A phenylalanine near the end of the target's first helix lies among two leucines and an arginine of the starting binder. It belongs to a largely hydrophobic surface, flanked by a helix rich in basic residues. The target is a thioesterase from an Acidobacteriota bacterium, and the design is a 77-residue minibinder.

Target sequence: MLLFFRVAFIILRNLFRRRKDMLDASVLRLRVWPTDMDLNFHLNDGRYVSLTGLGRLDLMSRTRLLRRAIKRGWYPVVGGIVIRYRREIKAFEKFTLHSRIAGWDEKWFYFEHRFETNGTVAALAYSRGVMRNREGAVPARDVLALIGYNEPSPALPEIVSKFL

Starting binder sequence: SPNDIYLPVTPVEVNGREVWVYPVFSPDIPDDQEDNLDRLLAFRYADGSGPVTDPAVREEIKAKLRELADEIVDNGM

Folding the sequences together gives this model.
Amino acid sequence: MLLFFRVAFIILRNLFRRRKDMLDASVLRLRVWPTDMDLNFHLNDGRYVSLTGLGRLDLMSRTRLLRRAIKRGWYPVVGGIVIRYRREIKAFEKFTLHSRIAGWDEKWFYFEHRFETNGTVAALAYSRGVMRNREGAVPARDVLALIGYNEPSPALPEIVSKFL
Amino acid sequence: SPNDIYLPVTPVEVNGREVWVYPVFSPDIPDDQEDNLDRLLAFRYADGSGPVTDPAVREEIKAKLRELADEIVDNGM
Repeated sequence: MLLFFRVAFIILRNLFRRRKDMLDASVLRLRVWPTDMDLNFHLNDGRYVSLTGLGRLDLMSRTRLLRRAIKRGWYPVVGGIVIRYRREIKAFEKFTLHSRIAGWDEKWFYFEHRFETNGTVAALAYSRGVMRNREGAVPARDVLALIGYNEPSPALPEIVSKFL
Repeated sequence: SPNDIYLPVTPVEVNGREVWVYPVFSPDIPDDQEDNLDRLLAFRYADGSGPVTDPAVREEIKAKLRELADEIVDNGM
């Protein structure tokens, strides 16, 4: 399945689902399609990065942040990602992508992404993102205020501080 | 409205007629209406005859969309 159709179906599905709390994890059920494969018939290593974007999209959509941001002319930008591969995911194999907000500082939101198949972790990634508008980066406090969240950030993992 | 953003998500068929489905990103829809599907989705007949206005047909389209979304999620994206 093309990434464009995955984006569309995530947005559509979240229209029919109850709003979720910001810290609740996203779980996407995925499969390795021909457009996701490398020459060895496994999930392409660069496609893992693209798929983390679907996890962030699901989090933004289910919290209603995505719609509220679009109305204000805000758009998401990824500022970095670190990924560790543990095993390959084979052609047509089903897997799950578990995404959660790991925390934030004054500017960046940090996400954890876990790729799982057959009860095992195939890859683990951390990414950071920021909302931007015409004037620049939207402070994290303004993004949190937009969805009515006022609790402090969870402690950030050391890998985030070292590599993001 | 002329300020609405129309991005087709998928076609569906109802009573032998193709219907285009669009999410609506109008600034005029308040945040407390963000779960009201009749304001968040626009349905238009593909033949150009205009919007789907019959409430029974609109409910059938929403049911087909829910079923489609569930099927795709269950089979793995």

All structures and binding effects described here are computed, not measured. Each round makes one change to the running best, initially the starting binder, and only improvements are carried forward.

## Round 1: V9D

Binder loop residue V9 rests against target A8 and L12. Relative to the running best, V9D weakens the predicted interaction. The aspartate finds no lasting partner, probably because these nonpolar residues cannot compensate for stripping water from a charge.

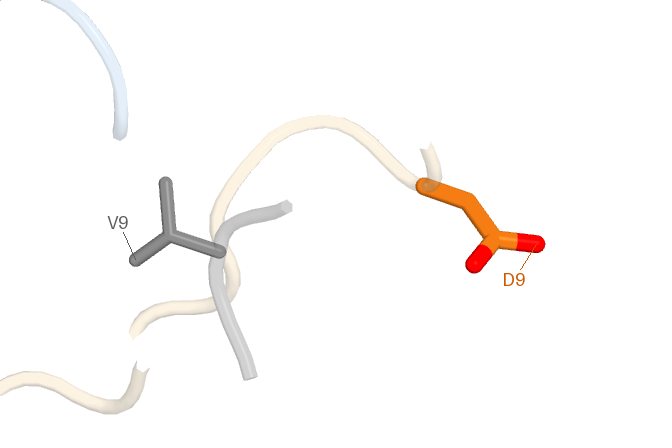
V9D, with the old binder overlaid on the new pose; close-ups show old side chains in gray, new ones in orange and target residues, where drawn, in blue. Each close-up shows one of several predicted models, with close polar atoms joined by dashes; the discussion ignores those that don't recur across predictions.

## Round 2: I29F

Binder loop residue I29 hydrogen-bonds through its backbone to target K71. The I29F variant is predicted to bind about as strongly. The bond persists, as expected of a contact that does not use the side chain.

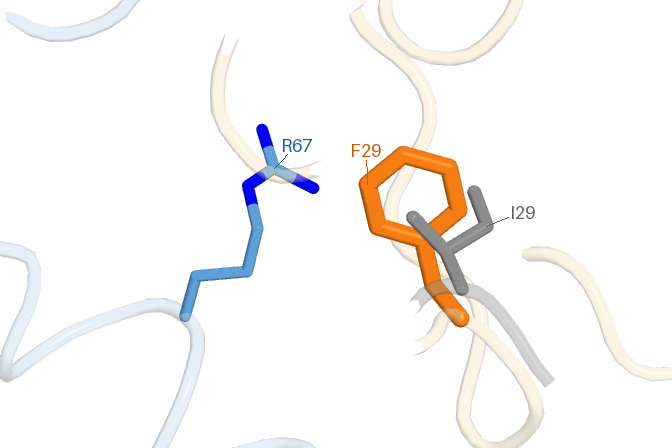
I29F beside target R67.

## Round 3: M77R

The binder's terminal M77 nestles among target M1, R6, I10 and L30, its backbone bonding to R6, R29 and W33. The M77R form grips far less tightly in the model. No reliable pose emerges, but a charged group plausibly suits this largely hydrophobic niche poorly.

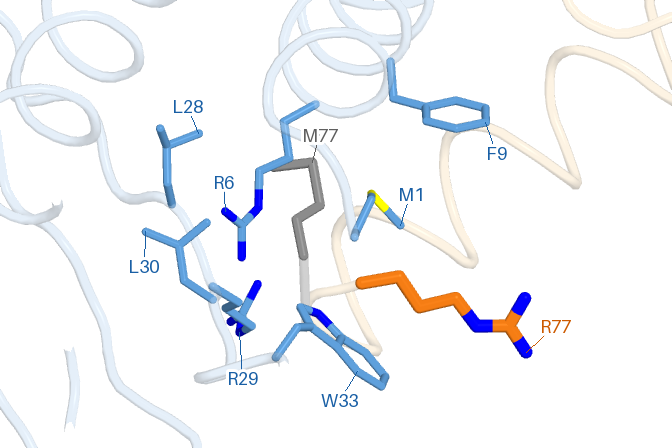
M77R overlaid on the earlier pose, with target M1, R6, F9, L28, R29, L30 and W33.

## Round 4: L41Q

L41, on the binder's third strand, touches target L15. If L41Q is made, binding is expected to be poorer. Glutamine holds no stable contact and the binder shifts, losing backbone bonds to target R67 and K71, which suggests that leucine's nonpolar packing helps position it.

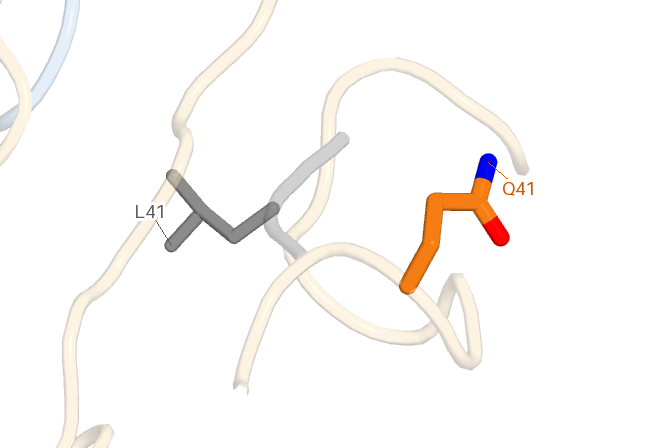
L41Q, with the old binder overlaid on the new pose.

## Round 5: L40T

Binder loop residue L40 lies against target R67. Relative to the running best, L40T strengthens the predicted interaction and is kept. Threonine retains that contact, while binder L7, L41 and M77 gain packing against target I11, F16 and F9, respectively. Some other contacts lapse, but a smaller, polar residue beside the arginine may let the binder settle better.

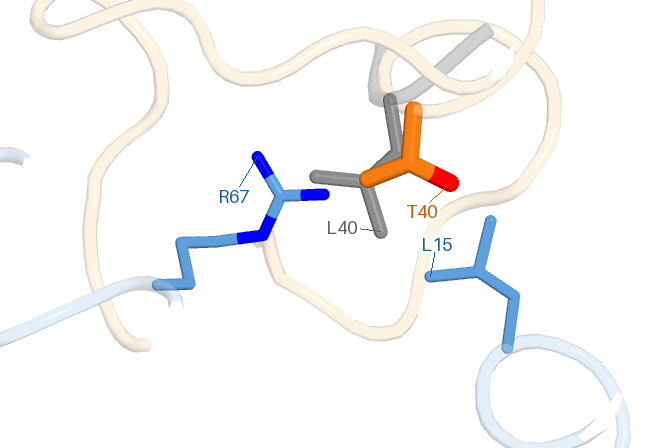
L40T with target L15 and R67.

## Round 6: I72T

I72, in the binder's helix, meets target F9. The I72T variant is predicted to bind less strongly. Threonine still touches F9, so the contacts alone do not explain this; it may simply offer the ring less hydrophobic surface.

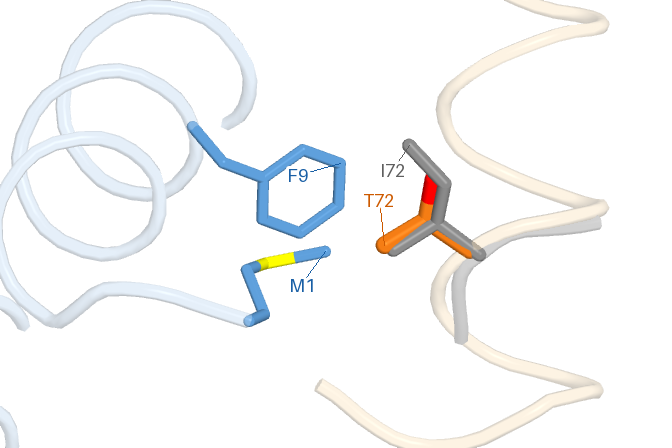
I72T with target M1 and F9.

## Round 7: L7R

Binder loop residue L7 covers target A8 and I11. The L7R form has a much looser modelled grip. Arginine makes no persistent contact, probably because its charge suits neither this nonpolar patch nor the basic helix that carries it.

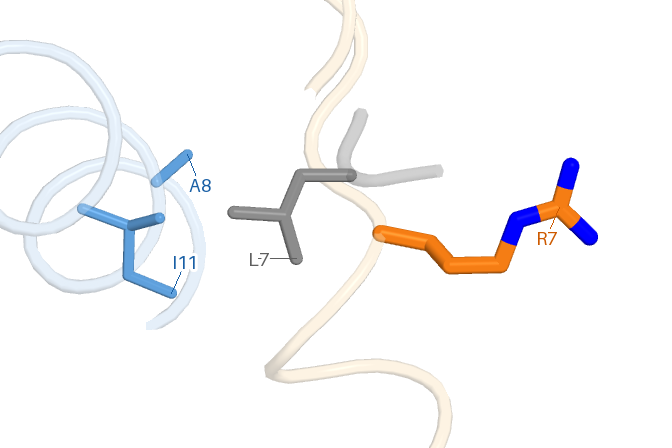
L7R with target A8 and I11.

## Round 8: N75Y

N75, in the binder's terminal loop, hydrogen-bonds through its backbone to target R31. With N75Y, binding is expected to be far poorer. Tyrosine trades that bond for packing against target R29 and K94, and distant binder residues V24 and T40 lose target R67. The bulky ring may disturb the wider fit.

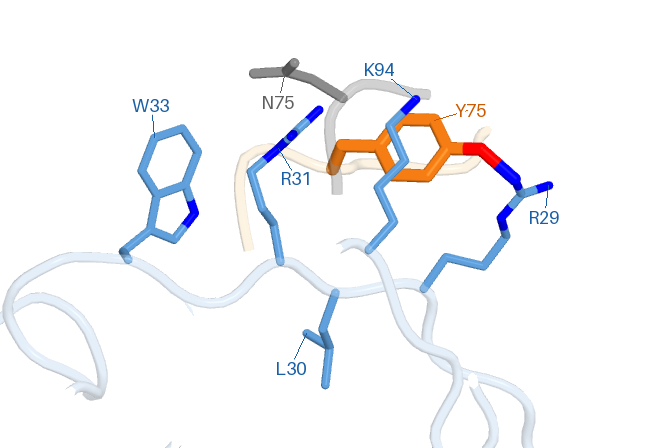
N75Y with target R29, L30, R31, W33 and K94.

## Round 9: N75W

N75W places a larger ring at the same position, whose backbone bonds to target R31. Relative to the running best, the computed interaction is much weaker. Tryptophan only grazes target W33, and the bond again disappears. Both aromatic variants also separate binder L7 from target I11, suggesting that bulk here has distant costs.

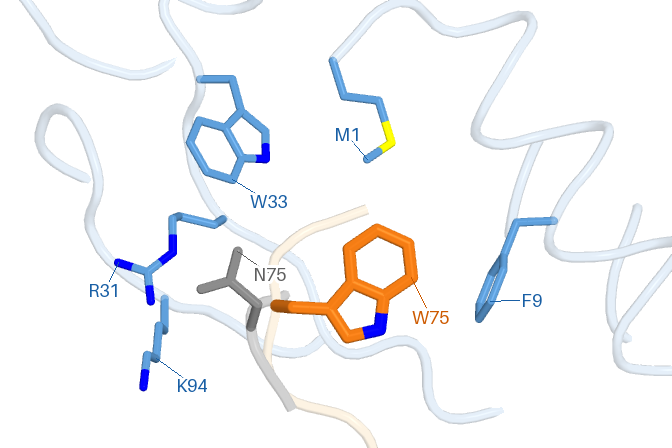
N75W with target M1, F9, R31, W33 and K94.

## Round 10: A69P

A69, in the binder's helix, contacts target F9. The A69P variant is predicted to bind far less strongly. Proline has no consistent contact, and the pose moves. Lacking an amide hydrogen, it probably distorts the helix that presents several interface residues.

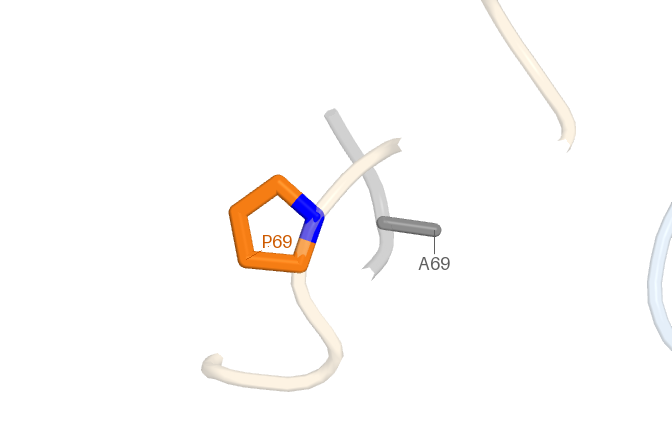
A69P, with the old binder overlaid on the new pose.

## Round 11: L65A

One turn earlier, binder L65 leans on target F16. The L65A form grips more tightly in the model and becomes the running best. Alanine still reaches F16, binder R66 gains a hydrogen bond to that residue's backbone, and binder A69 meets target L12 and R13. The shorter side chain may allow the helices to approach more closely.

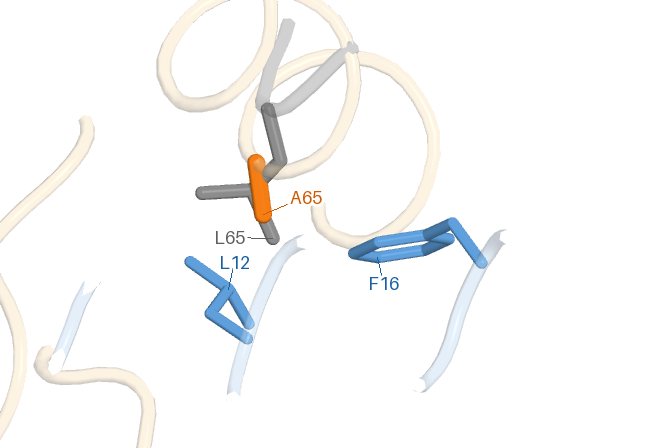
L65A with target L12 and F16.

## Round 12: E34D

Binder loop residue E34 touches target R64 and forms a salt bridge with R68. If E34D is made, binding is expected to be comparable, so E34 stays. Aspartate preserves both contacts, presumably because the flexible arginines accommodate a shorter acid.

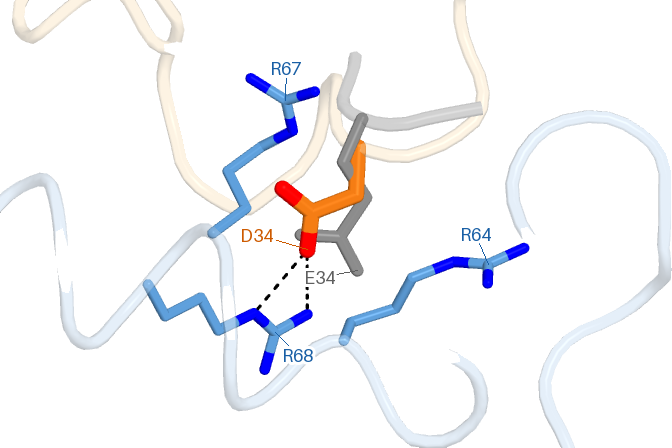
E34D with target R64, R67 and R68.

## Round 13: V24F

V24, on the binder's second strand, offers a backbone hydrogen bond to target R67. Relative to the running best, V24F leaves the predicted interaction about the same and is not kept. The bond survives, and the ring adds no target contact of its own.

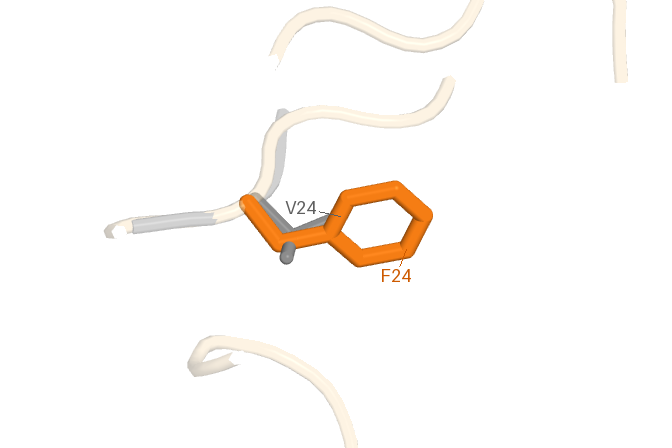
V24F in close-up.

## Round 14: T40P

The binder's acquired T40 sits against target R67. The T40P variant is predicted to bind much less strongly. Proline contacts target L15 instead, and the salt bridge between binder D31 and target R72 is lost. Smallness alone thus seems insufficient here: proline's constrained backbone may reshape the loop.

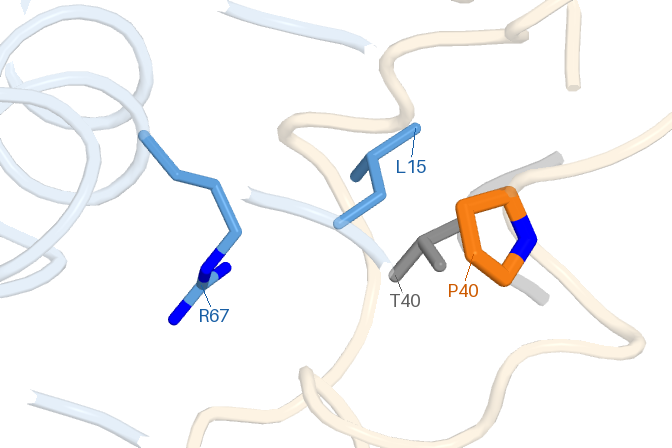
T40P with target L15 and R67.

## Round 15: D31S

Binder loop residue D31 lies against target R68 and forms salt bridges with K71 and R72. The D31S form is modelled to grip far less tightly. Serine merely brushes R68 and loses the bridges, implying that this basic cluster needs a negative charge, which a hydroxyl cannot supply.

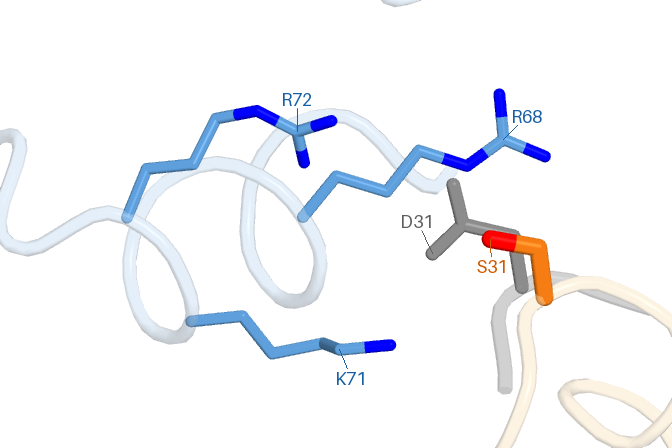
D31S with target R68, K71 and R72.

## Round 16: R66K

R66, in the binder's helix, rests on target F16 and hydrogen-bonds to its backbone. With R66K, binding is expected to be better, and the change is kept. Lysine retains the packing without the bond. Elsewhere, binder L7 moves from target I11 to L12, binder F25 gains target L15, and binder P27 replaces V24 in bonding to target R67. These exchanges do not clearly explain the gain.

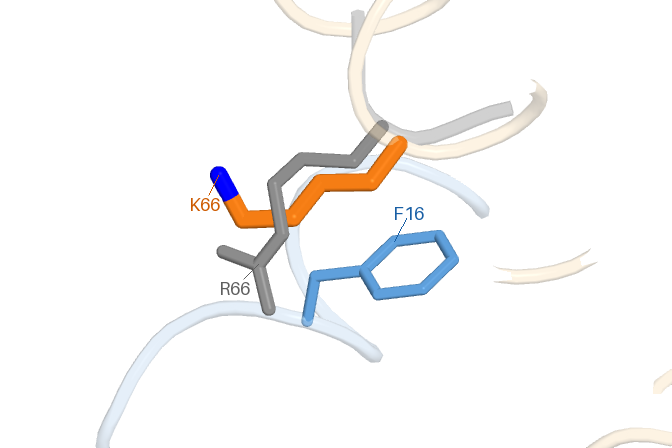
R66K with target F16.

## Round 17: P8E

Binder loop residue P8 fits against target F4, F5 and A8. Relative to the running best, P8E makes the computed interaction weaker. Glutamate only skims F4 and A8, probably because a flexible, charged chain cannot reproduce the packing of proline against aromatic rings.

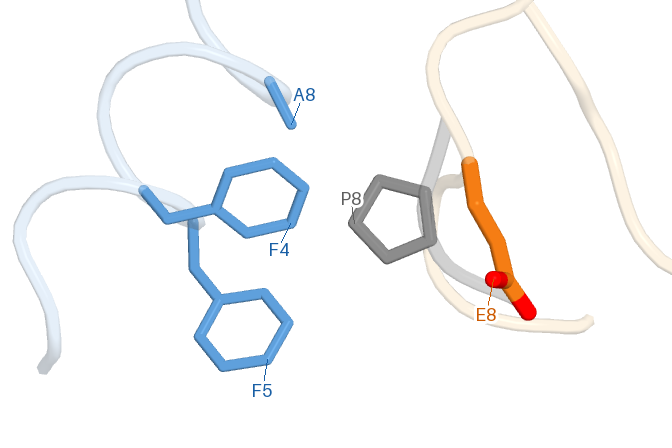
P8E with target F4, F5 and A8.

## The resulting design

The best design combines L40T, L65A and R66K. It is predicted to bind far better than the starting binder, and its interface is modelled with confidence.

Final binder sequence: SPNDIYLPVTPVEVNGREVWVYPVFSPDIPDDQEDNLDRTLAFRYADGSGPVTDPAVREEIKAKAKELADEIVDNGM

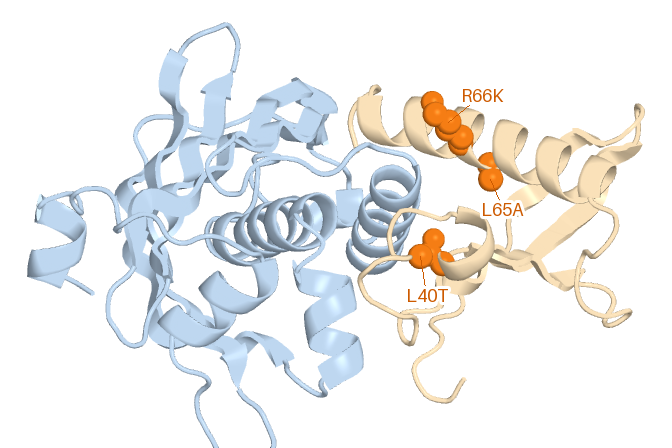
The final complex, with the target pale blue, the binder pale orange and side chains that differ from the start as orange spheres.

Along the target's first helix, the predictions favor nonpolar binder residues: L7, P8, V9, L41 and I72, with M77 filling the neighboring niche. Every polar or charged replacement tried at these positions weakens predicted binding. Opposite the target's basic helix, they favor an acid at binder position 31 and accept either acid at 34. Binder positions 24 and 29, which bond through their backbones when tested, tolerate phenylalanine without benefit.

Greater hydrophobic bulk is not always preferred. In the binder, the predictions favor threonine over leucine at 40, and alanine at 65 with lysine at 66 near target F16. They argue against large aromatic rings in place of binder N75, and against proline at loop position 40 or helical position 69.